A minibinder for a Rhodobacterales helix-turn-helix protein

The target, a helix-turn-helix domain-containing protein from Rhodobacterales, has the sequence: MIADDYRSEQCSLMSLKPDSLLPPDVWQAMRKEAVGHRLALLRRAIGKTPSEMADSLGIERTYWSRFEKGRQGLSDSVAALLTVRYGVTLDFIMLGKWDKLPLDLAEKMRALPPE

The starting binder has the sequence: DIVRVERNSERSALYFIGYMVRLFGEEYGADEVTVELRRRGNVIRARLRAPDRRGRLREHVFDVVVVQ

The site has two parts. The target's strand from Gln10 to Leu16 pairs with the binder's second strand. Beside it, the binder's first helix lies against a largely nonpolar surface that includes target Val26, Trp27, Met30, Leu90 and Met94, bordered by Asp76 and Asp91. All structures and binding outcomes here are computer predictions, not measurements. Every mutation is in the binder, and each variant is made from and compared with the baseline, the best design so far.

The first variant puts methionine in place of Gly18, tyrosine in place of Phe62 and methionine in place of Gln68. Helical Gly18 grazes target Leu21 and Leu22, Phe62 rests against target Asp76, and terminal Gln68 brushes target Lys100. Computed binding falls sharply, and no reliable complex emerges. There may be no room for a side chain at position 18, but the three mutations cannot be separated.

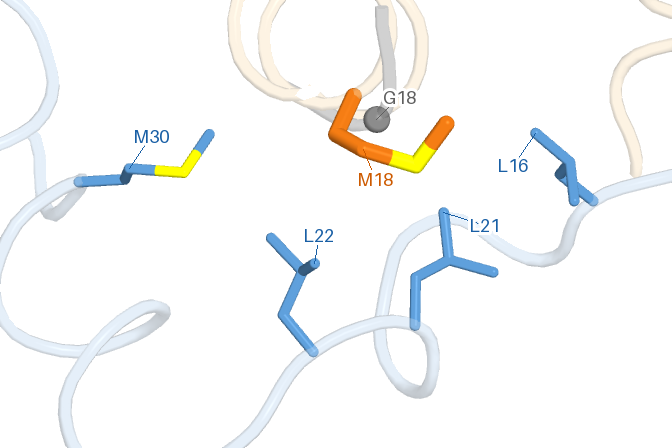
Methionine in place of Gly18 near target Leu21, Leu22 and Met30, with the old residue gray, the new one orange and the target's residues blue. Here and below, any dashes link polar atoms that lie close in one sampled model; a bond that most other predictions lack is treated as absent in the text.

The next has aspartate in place of Tyr15, a helix residue lying against target Val26, Met30 and Leu95. The predicted loss is large, and the binder's placement becomes uncertain. A short, charged side chain probably cannot cover this nonpolar patch, and would be costly to strip of water.

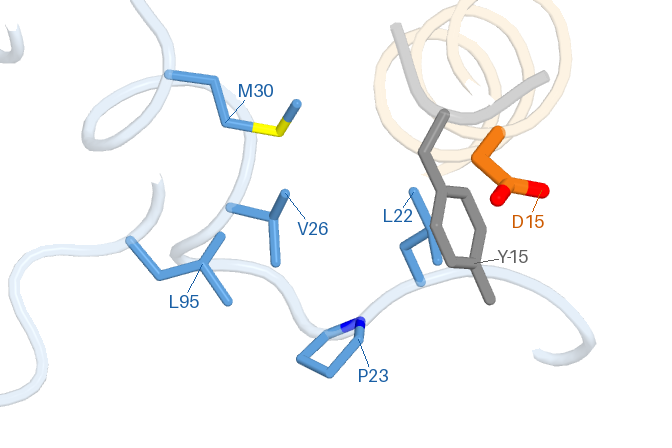
Aspartate in place of Tyr15, with target Val26, Met30 and Leu95.

Arginine in place of Ser9 alters a loop residue that only just reaches target Asp91. Computed binding goes up. Arg9 forms a salt bridge with Asp91, which likely outweighs the contacts lost between binder Val5 and target Asp76 and between binder Tyr15 and target Met30. This variant becomes the baseline.

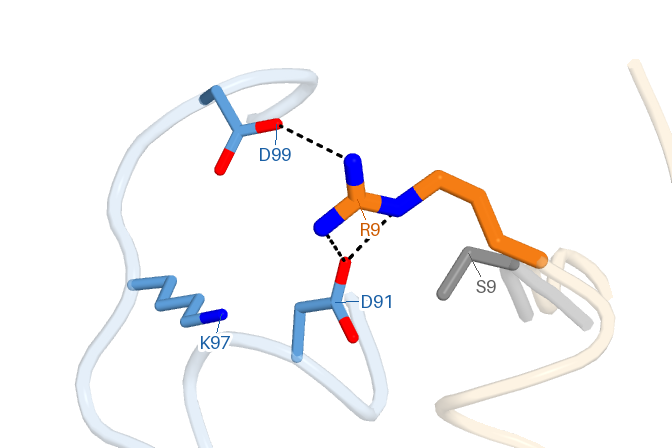
Arginine in place of Ser9, with target Asp91, Lys97 and Asp99.

Another variant combines tyrosine in place of Val3, asparagine in place of Val5 and leucine in place of Asn8. In and around the binder's first strand, Val3 touches target Asp76 and Ser77, Val5 touches target Ala80 and Leu90, and Asn8 also meets Leu90. A large predicted loss follows, without a dependable binding geometry. Crowding at position 3 or a polar amide on the nonpolar surface at position 5 could be responsible.

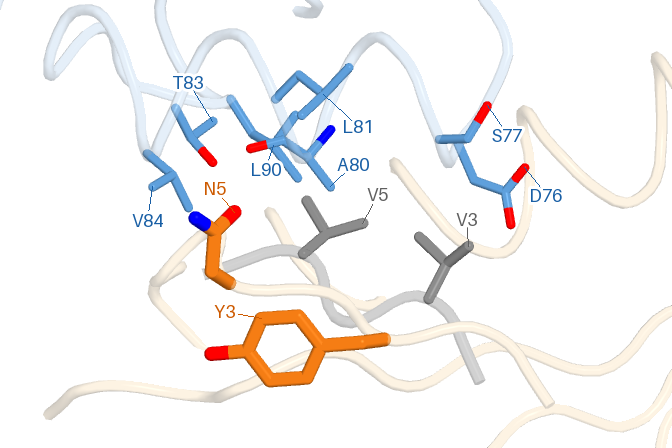
Tyrosine in place of Val3 and asparagine in place of Val5, overlaid on the baseline pose near target Asp76, Ser77, Ala80 and Leu90.

Serine in place of Val3 comes with glutamate in place of Arg11 and leucine in place of Arg22. Val3 contacts target Asp76 and Ser77. On the helix, Arg11 sits near the like-charged target Lys97, while Arg22 lies against target Pro18 and Trp27 and pairs with target Asp19. Computed binding goes down. Ser3 hydrogen-bonds to Asp76, Glu11 finds no steady partner, and Leu22 keeps the packing without the salt bridge. Binder Glu32 also loses its hydrogen bond to target Ser15. The missing polar links may contribute, though no single cause is established.

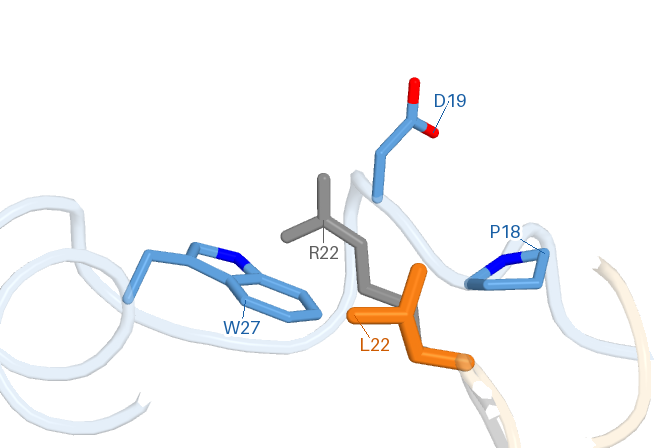
Leucine in place of Arg22, with target Pro18, Asp19 and Trp27.

The next combination is methionine in place of Arg7, phenylalanine in place of Asn8 and isoleucine in place of Thr34. Arg7, on the first strand, skims target Thr83 and Gly87; Asn8, in the following loop, touches target Leu90; and Thr34, on the second strand, meets target Leu13. The result is a large predicted gain. Met7 settles against Leu90 and target Asp91. Phe8 contacts target Thr89, Asp91 and Lys100, and its backbone hydrogen-bonds to Asp91. Ile34 stays on Leu13, while binder Tyr15 gains contact with target Pro23 and Met30. More buried nonpolar surface is a plausible explanation, but the credit belongs to the set. All three mutations join Arg9 in the new baseline.

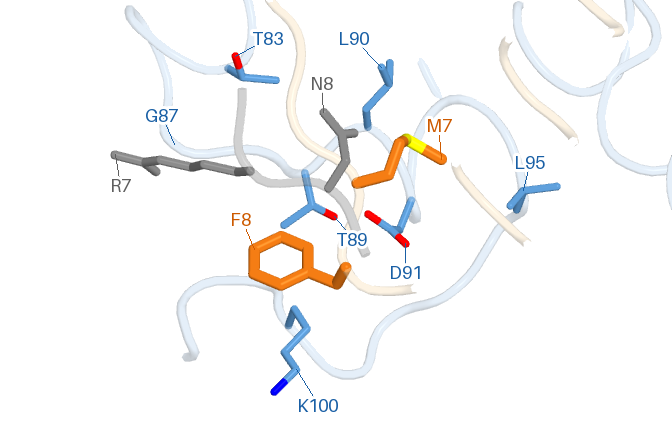
Methionine in place of Arg7 and phenylalanine in place of Asn8, with target Thr89, Leu90, Asp91 and Lys100.

Phenylalanine in place of Leu23 enlarges a helix residue that rests on target Gly73. Computed binding is about the same, so leucine stays. The ring additionally reaches target Leu74 and Ser75, but this wider contact with the loop apparently adds little.

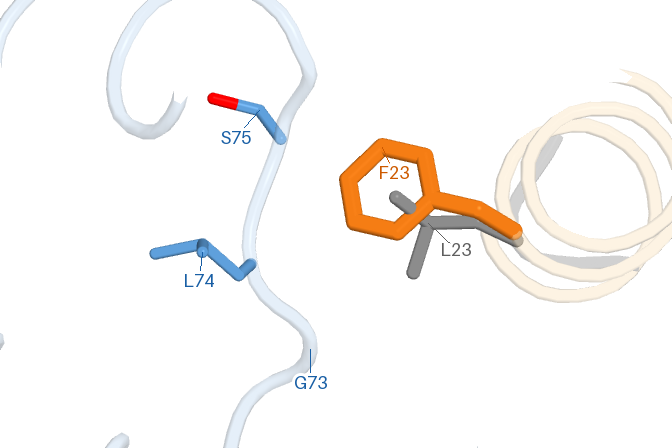
Phenylalanine in place of Leu23, with target Gly73, Leu74 and Ser75.

Methionine in place of Tyr19 changes a helix residue that lies against target Met30 and Met94 and hydrogen-bonds to the backbone of target Leu74. Computed binding drops steeply. Met19 keeps both methionine contacts and adds target Leu22 and Trp27, but the hydrogen bond is gone. Nonpolar contact alone seems unable to replace a rigid ring with a well-placed hydroxyl.

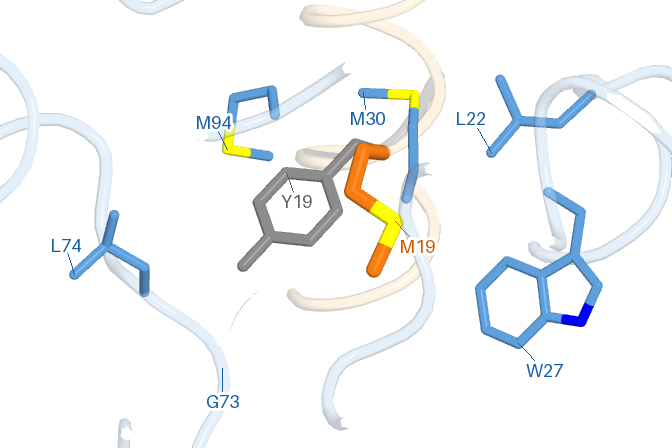
Methionine in place of Tyr19, with target Trp27, Met30, Leu74 and Met94.

A further variant has tryptophan in place of Glu6, aspartate in place of Arg9 and methionine in place of Phe16. Glu6, on the first strand, hardly touches target Leu90 and Asp91. In this baseline, Arg9 pairs with target Asp99 but sits close to target Lys97. Helical Phe16 contacts target Asp76, Leu90 and Met94. Predicted binding holds roughly level, and the baseline stands. Trp6 remains marginal, Asp9 just brushes Lys97, and Met16 retains only Met94. Relief of the repulsion from Lys97, and a new hydrogen bond to it from binder Ser12, may offset the lost contacts.

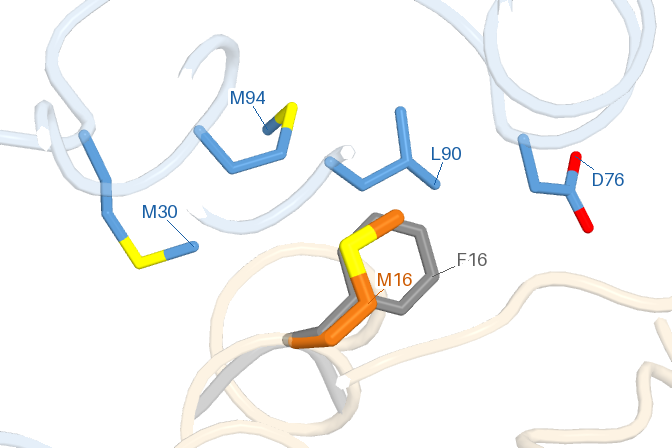
Methionine in place of Phe16, with target Asp76, Leu90 and Met94.

Valine in place of Ile34 trims the strand residue that meets target Leu13. There is no appreciable predicted change, and isoleucine is kept. Valine still touches Leu13, suggesting that either branched, strand-favoring side chain serves.

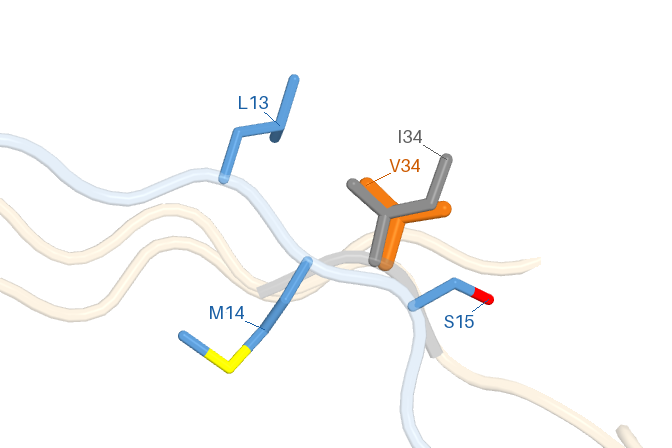
Valine in place of Ile34, with target Leu13, Met14 and Ser15.

Histidine in place of Met20 alters a helix residue that leans on target Asp76. This brings a large predicted loss and no well-defined complex. Although histidine can hydrogen-bond to aspartate, its stiff ring may fit poorly where a flexible chain lay.

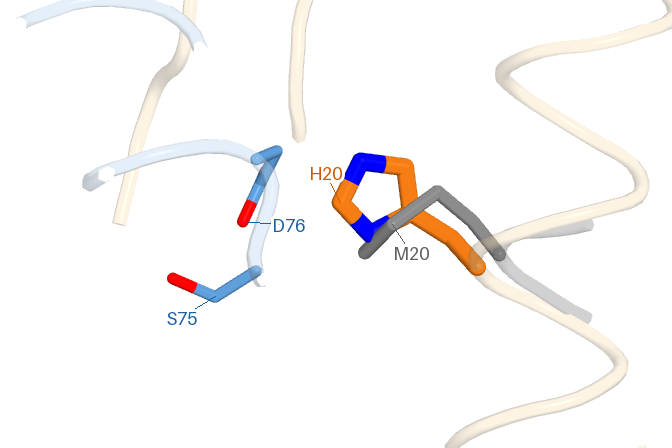
Histidine in place of Met20, overlaid on the baseline pose beside target Ser75 and Asp76.

Methionine in place of Tyr15 is combined with phenylalanine in place of Met20 and arginine in place of Leu37. Tyr15 now spans target Leu22, Pro23, Val26, Met30 and Leu95, and Met20 touches target Asp76. Leu37 makes a backbone hydrogen bond with target Ser12 and lies against target Met14. Computed binding goes down heavily. Met15 no longer reaches Leu22 or Pro23, Phe20 contacts Asp76 and target Ser75, and Arg37 loses both of leucine's interactions, merely grazing target Glu9 and Cys11. Disturbed strand pairing, reduced coverage at position 15 and another ring at position 20 could each contribute.

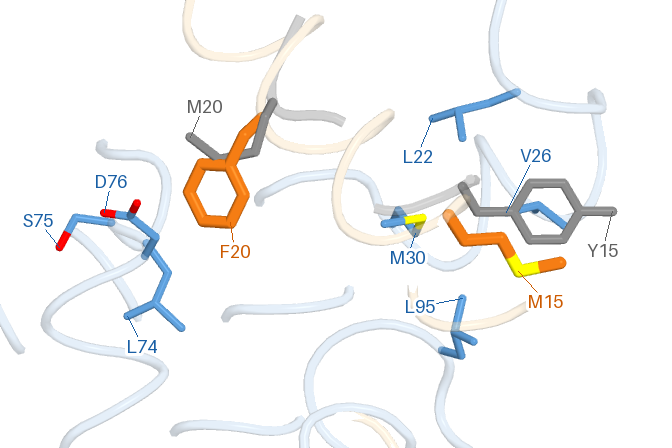
Methionine in place of Tyr15 and phenylalanine in place of Met20, with target Leu22, Val26, Met30, Ser75, Asp76 and Leu95.

Aspartate in place of Glu32 shortens a loop residue that hydrogen-bonds to target Ser15 and touches target Leu16 and Lys17. Computed binding scarcely moves, and glutamate remains. Asp32 trades those contacts for a salt bridge with Lys17, apparently an even exchange.

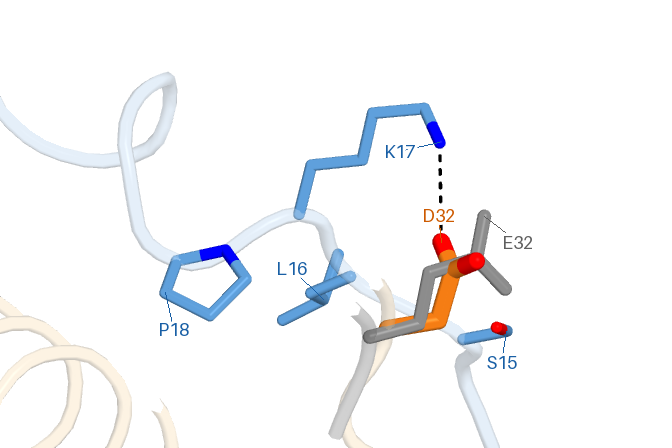
Aspartate in place of Glu32, with target Ser15, Leu16 and Lys17.

Glutamine in place of Tyr19 returns to the residue that contacts target Met30, Met94 and the Leu74 backbone. The predicted loss is severe, with no trustworthy placement of the binder. Glutamine can donate a hydrogen bond but lacks tyrosine's reach and flat surface. Together with the methionine result, this suggests that the position needs packing and hydrogen bonding from the same side chain.

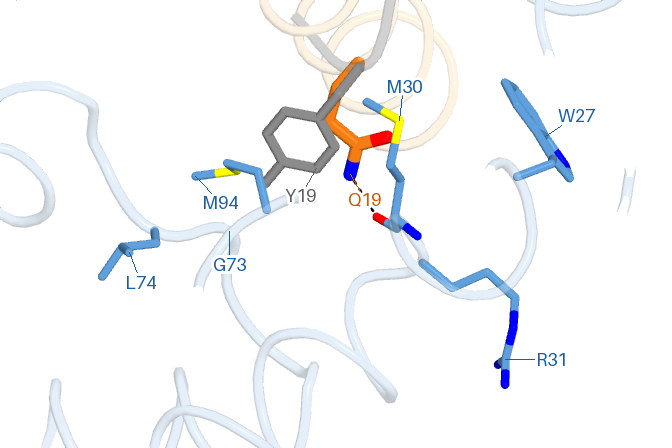
Glutamine in place of Tyr19, with target Met30, Leu74 and Met94.

The next variant carries tryptophan in place of Arg4, tyrosine in place of Phe16 and lysine in place of Arg22. Arg4, on the first strand, grazes target Ala80; Phe16 contacts target Asp76, Leu90 and Met94; and Arg22 lies against target Pro18 and Trp27. Computed binding falls a long way. Trp4 remains peripheral, and Lys22 keeps its packing while pairing with target Asp19. Tyr16 loses Asp76, as does binder His60, and binder Tyr15 loses target Met30. The added hydroxyl may displace the helix, but the contacts do not clearly explain so large a loss.

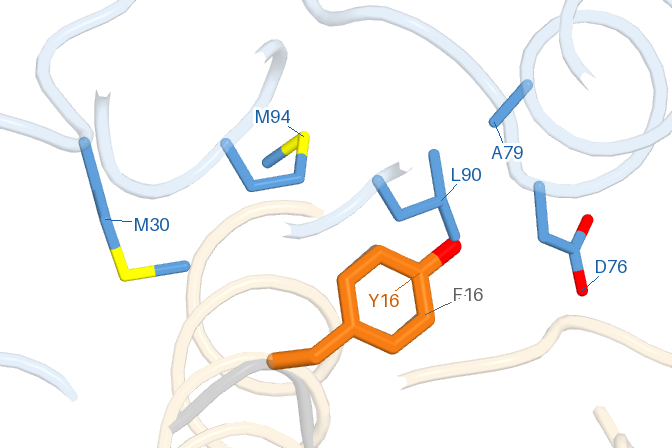
Tyrosine in place of Phe16, with target Met30, Asp76, Leu90 and Met94.

Leucine in place of Glu32 changes the loop residue beside target Ser15, Leu16 and Lys17. A large predicted loss results, and the complex cannot be modelled with confidence. Leucine offers neither glutamate's hydrogen bond nor aspartate's salt bridge, so this position probably needs a polar, preferably acidic, group.

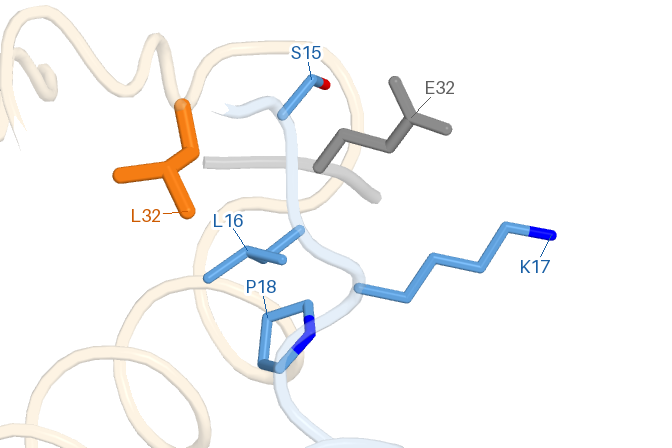
Leucine in place of Glu32, overlaid on the baseline pose near target Ser15, Leu16 and Lys17.

Tyrosine in place of Met7 accompanies methionine in place of Arg22 and leucine in place of Val35. Met7 touches target Leu90 and Asp91, and Arg22 touches target Pro18 and Trp27. Val35 pairs with the backbone of target Met14 and contacts target Leu16. Predicted binding is essentially unchanged, so none is adopted. All these interactions persist, with Met22 adding target Leu22 and Leu35 adding packing on Met14. Meanwhile binder Tyr15 loses target Leu95 and binder Phe16 loses Leu90, which may cancel any benefit.

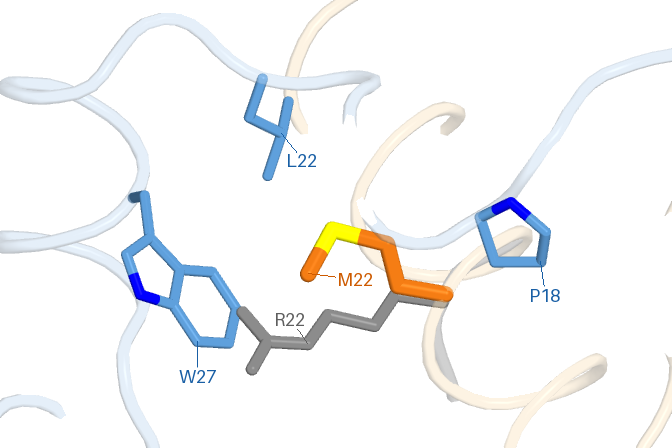
Methionine in place of Arg22, with target Pro18, Leu22 and Trp27.

Serine in place of Val33 alters a strand residue whose backbone hydrogen-bonds to target Leu16. Computed binding goes down sharply, leaving no reliable pose. Serine has the same backbone groups, so the likely cause is indirect: valine's branched, nonpolar side chain may hold the strand in shape for pairing.

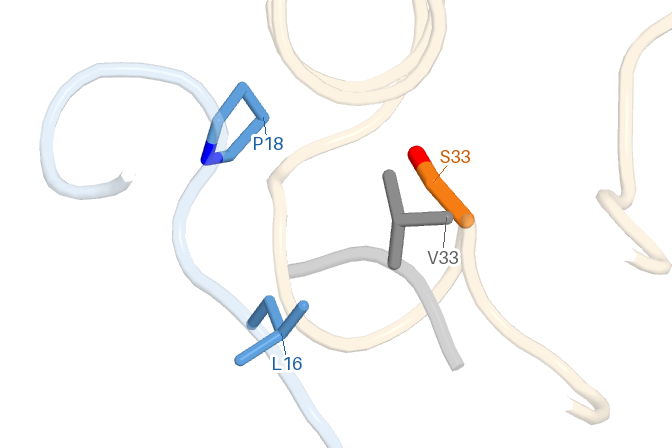
Serine in place of Val33, overlaid on the baseline pose near target Leu16 and Pro18.

The best design has methionine in place of Arg7, phenylalanine in place of Asn8, arginine in place of Ser9 and isoleucine in place of Thr34. It shows a large predicted gain over the start and a confidently modelled interface.

Its sequence is: DIVRVEMFRERSALYFIGYMVRLFGEEYGADEVIVELRRRGNVIRARLRAPDRRGRLREHVFDVVVVQ

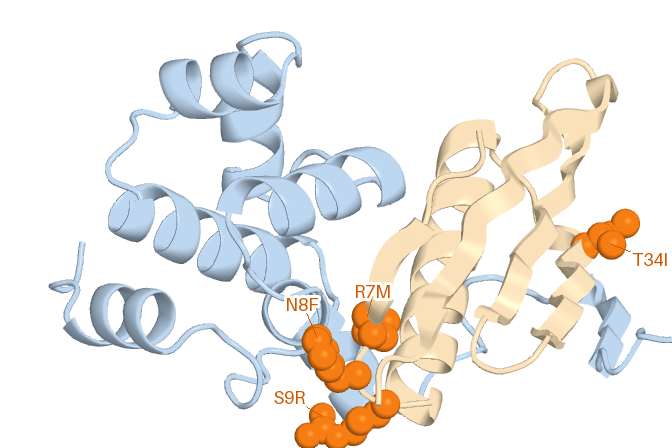
The whole final complex, with the target pale blue, the binder pale orange and the side chains that differ from the start as orange spheres.

Against this target, the predictions favor a paired strand alongside a closely fitted helix. Binder residues 33, 35, 37 and 39 supply backbone hydrogen bonds to the target's strand, with valine preferred to serine at 33 and either isoleucine or valine at 34. Binder position 32 favors an acid near target Ser15 and Lys17. On the binder's helix, the predictions favor Tyr15 over the nonpolar patch around target Val26, Tyr19 for its packing and its hydrogen bond to target Leu74, and flexible Met20 beside target Asp76. Binder position 23 accepts leucine or phenylalanine.

The predicted gains come with mutations near target Leu90 and Asp91: arginine at binder position 9, and nonpolar residues at 7 and 8, introduced together with Ile34. The clearest things to avoid are aspartate at 15, methionine or glutamine at 19, histidine at 20, leucine at 32 and serine at 33. Bulk at 18, tyrosine at 16 and arginine at 37 are suspect, but appear only in combinations. Extra contacts alone do not reliably raise computed binding, especially when they come at the cost of a well-placed hydrogen bond.